Client: The target is an ACT domain-containing protein from Bacteroidota: MRNDFIIEVLADNNFSVLNRMINVLNRRRVRIKKLVAHENEENFRKGGATMLLHTTPEMIEKVKQQLEKLIEVESANYYKADTVQRDALFSIDTLNDKHLSKSY

The starting minibinder is: EEEEEEEDELYNLIIQLFVQAAEAYRQKKKKKPFRLVIQFEIEEEVEDPYVSLKNGGVTFRLPKGSPDKLEADAKLAVQQLKAALSQ

Backbone model:
């Protein structure tokens, strides 16, 4: 049964690393519903990605293991998404639209 | 199911297109730190794809739709970003 998972990846900040992460997900046919990727302000070679994935518990564990095998990836940790966490992590600047639910 | 897997591939191919387009924008504009946001299946009442260049990053938001609509929306979003690069 598929559920929504949030996976937080800490890696060297390189778009080629991001593409390699997406290739891992594509080869396992894991749907990416949302993605945020960013560069660290202090060290532009560091950064991360947070993704909302729709997959099974068995598959998300395989994805974590595969991502952590990438040389540039320091860690990948996942957890089940609930509505509040999903909204907060992917609620980018909507120009002060304050209608998004933040509490659950 | 095989149709569900084909939709998953479409979503991921679209993400790859968005990442490539965003990297081109990042290299040309050079604003840091850079942020890329991609959201599918938004529930807003707007049926068109949305692209924002706010805060020196790139945001793509695509509404829910059929596979054909999703593909068309993705192409339009990439075209919008490429047009911004030409300015």
């Amino acid at each position: 049964m598929r559920n929504d998972f949030i996976i937080e990846v800490l890696a060297d900040n390189n778009f080629s690393v991001l593409n390699r992460m997406i290739n891992v997900l594509n080869r396992r046919r894991v749907r990416i519903k949302k993605l945020v990727a960013h560069e660290n302000e202090e060290n532009f070679r560091k950064g991360g990605a947070t993704m909302l994935l729709h997959t099974t518990p068995e598959m998300i564990e395989k994805v974590k293991q595969q991502l952590e095998k990438l040389i540039e990836v320091e860690s990948a940790n996942y957890y089940k998404a609930d509505t509040v966490q999903r909204d907060a992590l992917f609620s980018i600047d909507t120009l002060n639209d304050k209608h998004l639910s933040k509490s659950y | 199911e095989e149709e569900e897997e084909e939709e998953d591939e479409l979503y991921n191919l679209i993400i790859q297109l968005f990442v490539q387009a965003a990297e081109a924008y990042r290299q040309k504009k050079k604003k840091k730190p850079f942020r890329l946001v991609i959201q599918f299946e938004i529930e807003e009442e707007v049926e068109d794809p949305y692209v924002s260049l706010k805060n020196g990053g790139v945001t793509f938001r695509l509404p829910k739709g059929s596979p054909d609509k999703l593909e068309a929306d993705a192409k339009l979003a990439v075209q919008q970003l490429k047009a911004a690069l030409s300015q």

Consultant: All structures and changes in binding discussed here are computed, not measured.

Client: What does D8N/R26Q/F34M/I38M do to the binder?

Consultant: It is strongly disfavored by the calculation, and no reliable complex emerges. The binder's helix loses the charges that pair D8 with target R2 and R31, and R26 with target E39. On its strand, F34 and I38, which lie against target F15 and L35, become flexible methionines. Any of these could contribute.

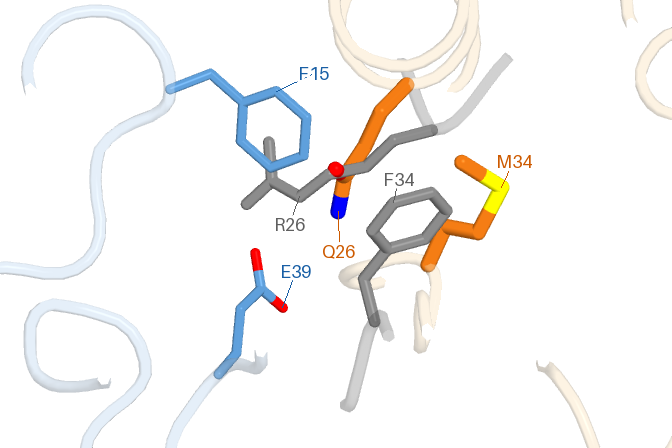
F34M and R26Q, laid onto the earlier pose near target F15 and E39, with old side chains gray, new ones orange and target residues blue. In every panel, a dashed line is a polar contact in that particular model; only those that persist from model to model count as bonds in the text.

Client: How about V19W/N55H?

Consultant: Predicted affinity decreases sharply, leaving the pose uncertain. Binder V19 nestles against L18 and I22 on the target's helix, where tryptophan may be too bulky. N55, in a binder loop, only grazes target D93.

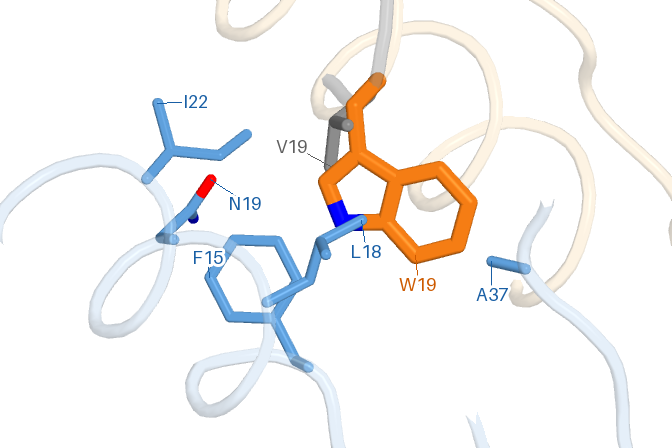
V19W beside target L18, N19 and I22.

Client: And L36M/Q39R, on the binder's strand?

Consultant: This is predicted to weaken binding. M36 keeps leucine's contact with target F15 but loses L35, while R39 moves from target K34 to V36. The backbone hydrogen bond to target E39 passes from binder F34 to M36, suggesting that the paired strands slip out of their original register.

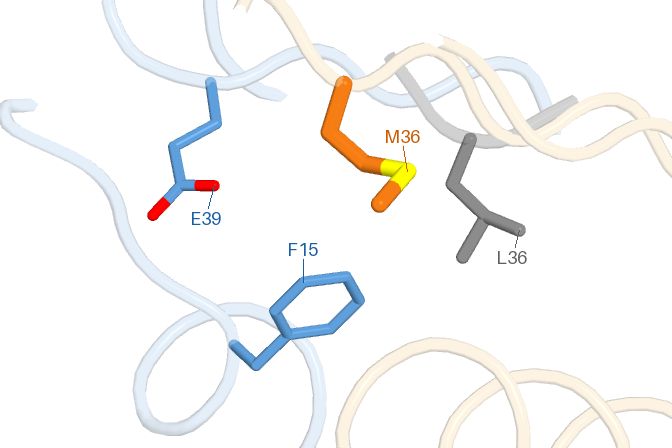
L36M near target F15 and E39, with the old binder laid onto the new pose.

Client: What happens with V19W/F40E?

Consultant: The calculation heavily disfavors it and finds no dependable pose. Binder F40 pairs its backbone with target K33 and rests against that residue. Glutamate might seem to suit a lysine neighbor, but it arrives with tryptophan at 19, a shared suspect though never tested alone.

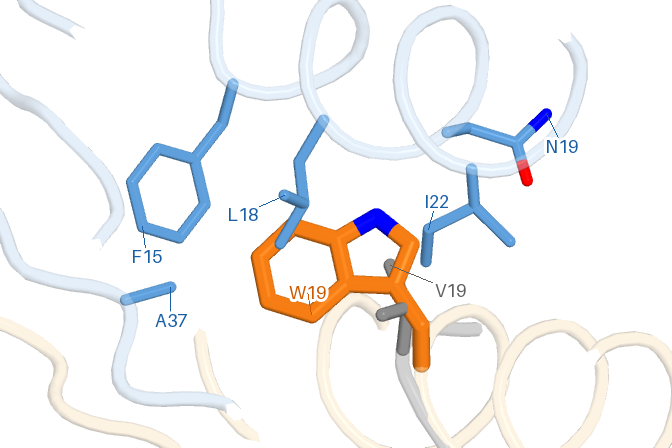
V19W among target F15, L18 and I22.

Client: What about N12L/V19Y/K32L/P33K?

Consultant: Binding is predicted to weaken greatly, with no trustworthy pose. Binder N12 hydrogen-bonds to the backbone of target V30 and I32, which a leucine side chain cannot do. Tyrosine puts another ring at 19, and the loop substitutions replace residues touching target F44, E39 and E41. Their effects cannot be separated.

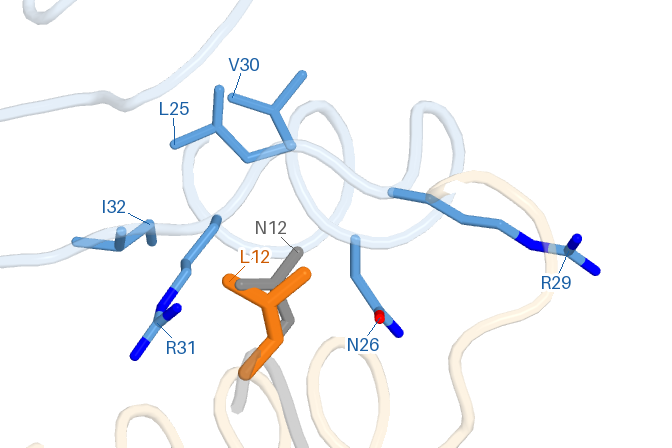
N12L beside target N26, V30 and I32.

Client: How does I15F/V37I fare?

Consultant: Predicted affinity decreases. On the binder's helix, phenylalanine keeps target I32 but trades I22 for L35; on its strand, I37 retains target V36 and adds I92. Meanwhile binder L36 and F40 lose packing against target L35 and K33, so the added bulk may disturb its neighbors.

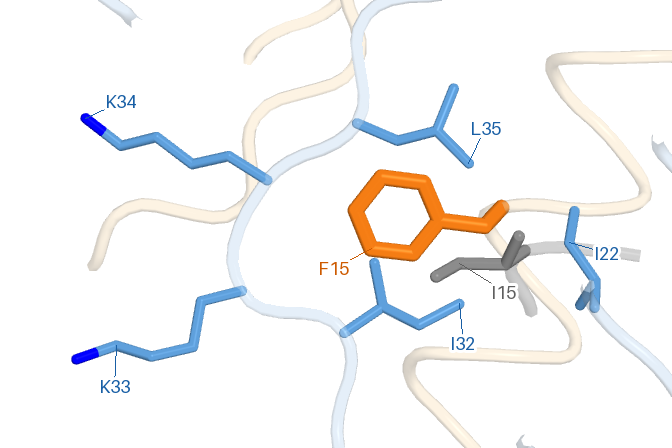
I15F near target I22, I32 and L35.

Client: And E9D/A22I/F34L/Q39N?

Consultant: It is strongly disfavored by the calculation, which cannot place the binder confidently. Shortening binder E9 and Q39 could put their partners, target R29 and the F90 backbone, out of reach. Near target F15, the binder's small A22 grows and F34 loses its ring, possibly spoiling the fit.

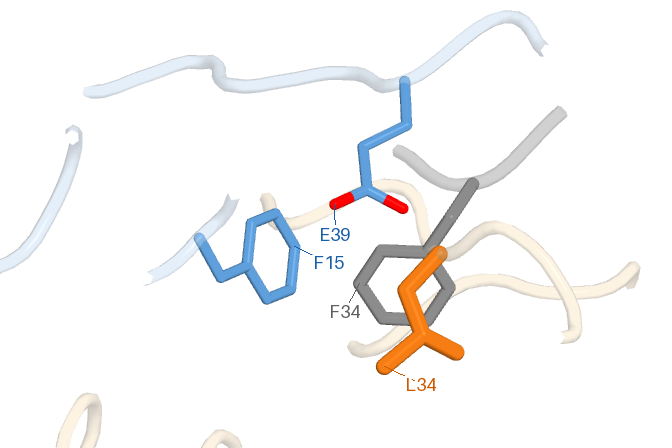
F34L beside target F15 and E39.

Client: What of E4M/E7F/Y11G/A22S, along the binder's helix?

Consultant: A large decrease in affinity is predicted. Binder E4 and E7 give up salt bridges to target R2 and R31; M4 and F7 lean on R29 instead, F7 also on R31. S22 touches target F15, but glycine removes Y11's packing on R31 and may loosen the helix. The pose shifts, and binder D8 loses both salt bridges.

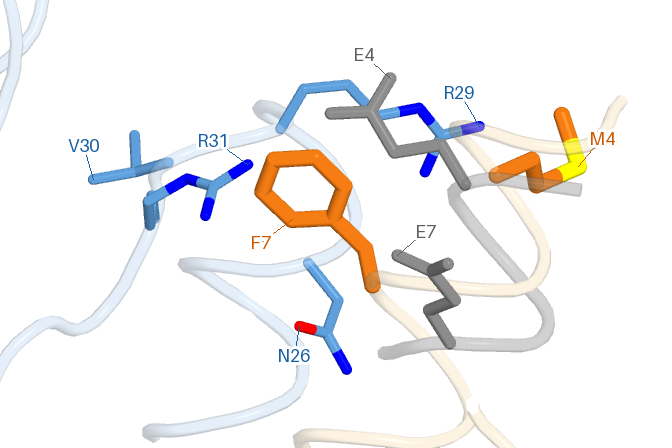
E7F and E4M near target R29 and R31, with the old binder laid onto the new pose.

Client: What does Q39E/F40T do?

Consultant: It is predicted to strengthen binding and becomes the incumbent. Binder T40 keeps the strand pairing with target K33 and adds a hydrogen bond to that backbone, plausibly through its hydroxyl. Binder E39 loses glutamine's bond to the target F90 backbone and only brushes K33 and K34, though its charge may suit those lysines. Neither substitution can be credited alone.

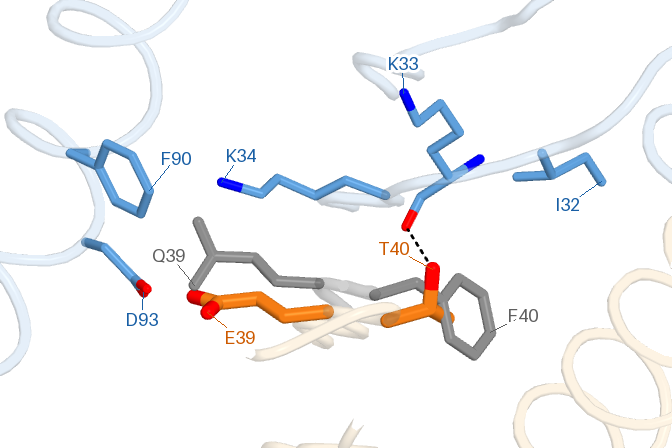
Q39E and F40T beside target K33, K34 and F90.

Client: On that incumbent, what about Y11W/Q16M/R35Q/E39Y?

Consultant: Predicted affinity falls steeply. W11 still lies against target R31, but M16 forfeits glutamine's hydrogen bonds to target N23 and N26. Binder residue 35 moves from target H38 to V36, and Y39 meets K34 without a complementary charge. The pose shifts, and the lost polar interactions are a plausible cause.

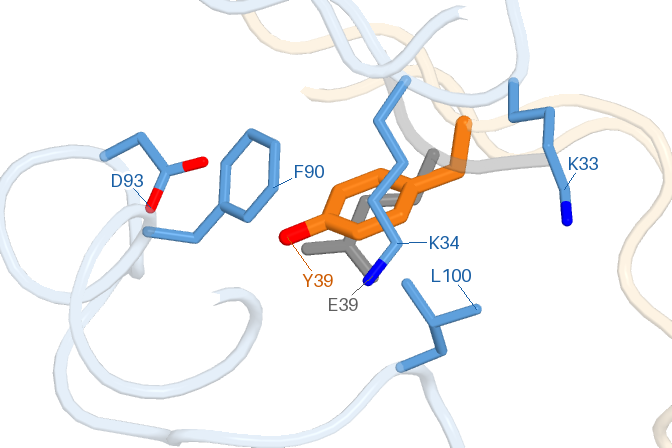
E39Y near target K33, K34 and F90.

Client: And Q20Y/E23L/R26I/E39H?

Consultant: The calculation disfavors this by a wide margin. Y20 remains marginal at target N19, L23 gains packing on F15, and H39 hydrogen-bonds to K34. However, I26 loses arginine's hold on both target F15 and E39. As the pose moves, binder L36 also leaves F15, suggesting that the new contacts are poor compensation.

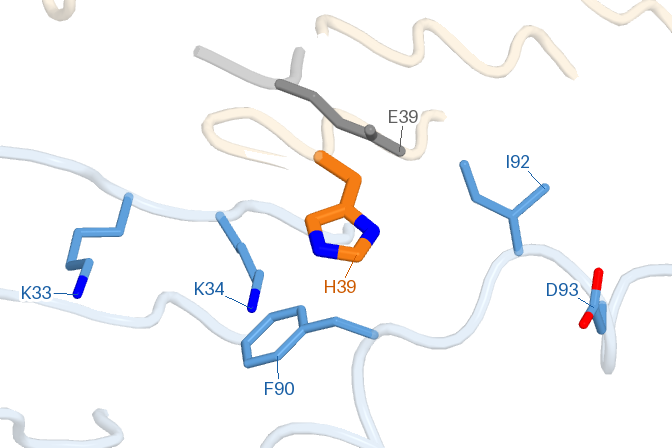
E39H beside target K33, K34 and F90.

Client: How does N12Q/I38M compare?

Consultant: It is predicted to weaken binding substantially. M38 preserves isoleucine's contacts with target L35. Q12 rests on target N26 and R29, but loses asparagine's hydrogen bonds to N26 and the V30 and I32 backbone. That points to position 12, where one extra methylene probably misplaces the amide, although methionine may contribute.

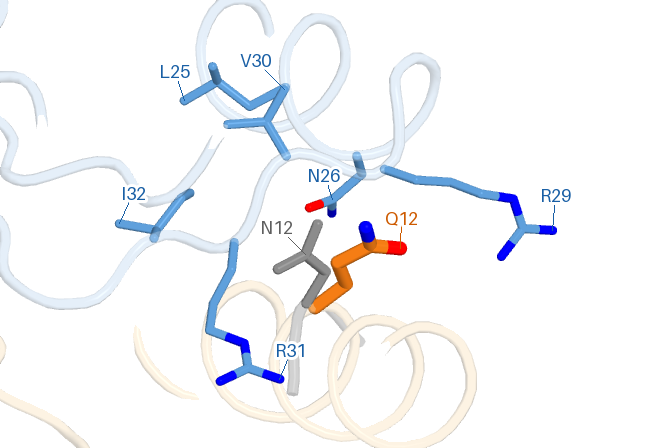
N12Q near target N26, R29, V30 and I32.

Client: What about V19M/R35L?

Consultant: Predicted affinity decreases. M19 extends valine's contact with target L18 to N19 and I22, while binder L35 leaves target H38 for L95 and L100. These additional contacts do not explain the decline, though again a larger residue at 19 accompanies a loss.

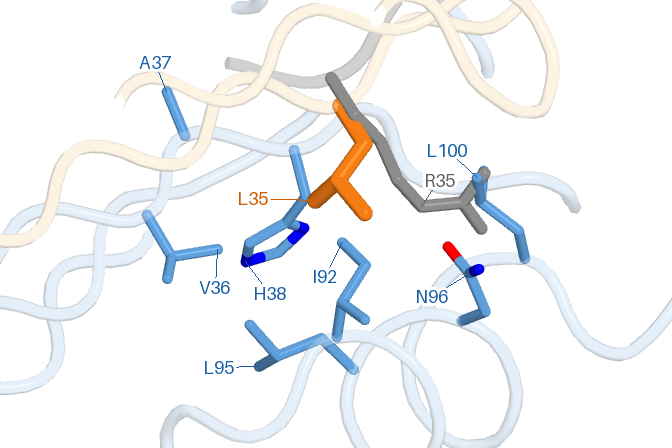
R35L near target H38, L95 and L100.

Client: And K32R/F34Y?

Consultant: Predicted affinity is essentially unchanged, so the incumbent stays. In the binder's loop, R32 turns a glancing contact with target E39 into a salt bridge and reaches F44. Y34 retains the packing on target F15 and backbone bonds to E39, consistent with either aromatic ring serving here.

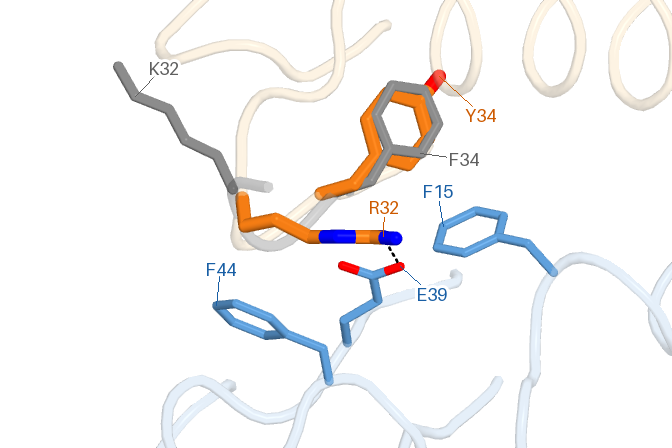
F34Y and K32R beside target F15, E39 and F44.

Client: What happens with E1S/E5D/E23I/R61T?

Consultant: It is favored by the calculation and becomes the incumbent. Binder positions 1 and 61 have no lasting target contact before or after, and 23 still only skims target F15. D5 loses glutamate's salt bridge to target R29 and merely grazes R2. Binder T40 gains a hydrogen bond to target R31, but the substituted residues' own contacts leave the improvement unexplained.

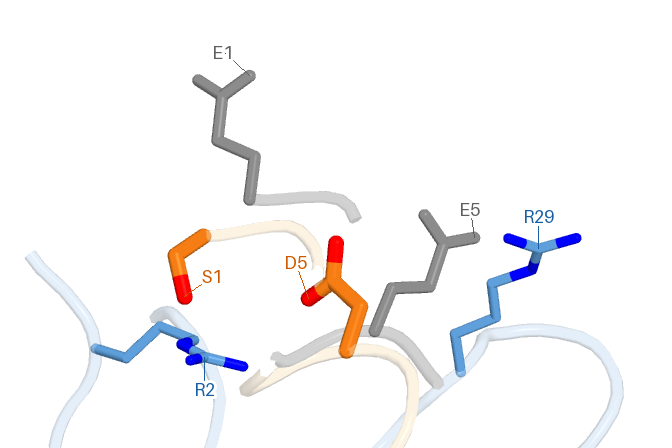
E5D and E1S near target R2 and R29.

Client: And D8A/Q20K on this incumbent?

Consultant: The calculation finds little difference, and the incumbent stands. A8 still touches target R31 but loses the salt bridges to it and R2. K20 makes fuller contact with target N19, and binder E2 pairs with target R29, perhaps offsetting that loss.

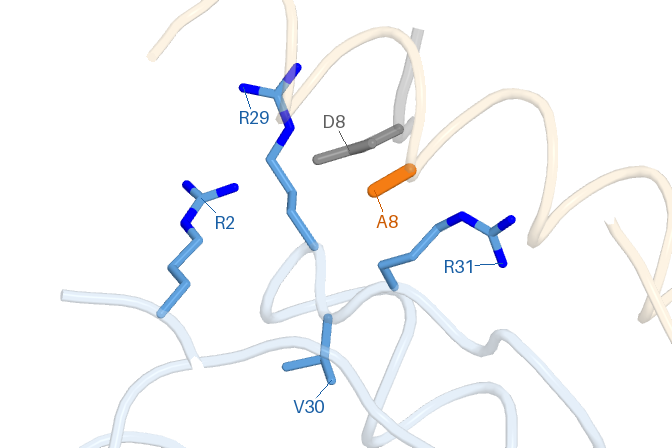
D8A near target R2 and R31.

Client: Which design is best overall?

Consultant: The one combining Q39E/F40T with E1S/E5D/E23I/R61T. Its interface is confidently modelled, with binder E39 now salt-bridged to target K34, and its predicted affinity is far above the starting design's. Its sequence is: SEEEDEEDELYNLIIQLFVQAAIAYRQKKKKKPFRLVIETEIEEEVEDPYVSLKNGGVTFTLPKGSPDKLEADAKLAVQQLKAALSQ

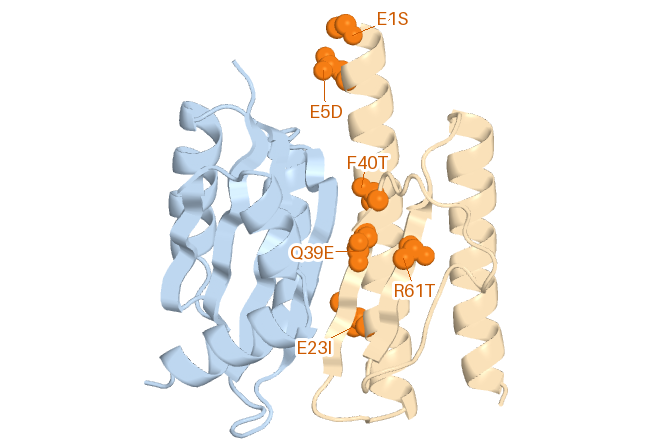
The final complex, target pale blue and binder pale orange, with side chains that differ from the start as orange spheres.

Client: So what does this target want from a binder?

Consultant: The predictions favor a strand paired with the target's, through binder positions 34, 36, 38 and 40, and a helix alongside. On the strand, they favor an aromatic residue at 34 and leucine at 36 against target F15, then glutamate and threonine at 39 and 40 beside target K34 and K33.

On the helix, they favor N12 for the target's V30 and I32 backbone, Q16 for N23 and N26, compact hydrophobic I15 and V19 for I32 and L18, and R26 for F15 and E39. Binder Y11 and E41 engage target R31, while D8's salt bridges appear replaceable.

Designs that enlarge binder positions 15 or 19, replace N12, Q16 or R26, or shift the pose are all disfavored. Since substitutions come in groups, these preferences are inferences, and extra contacts alone do not ensure higher predicted affinity.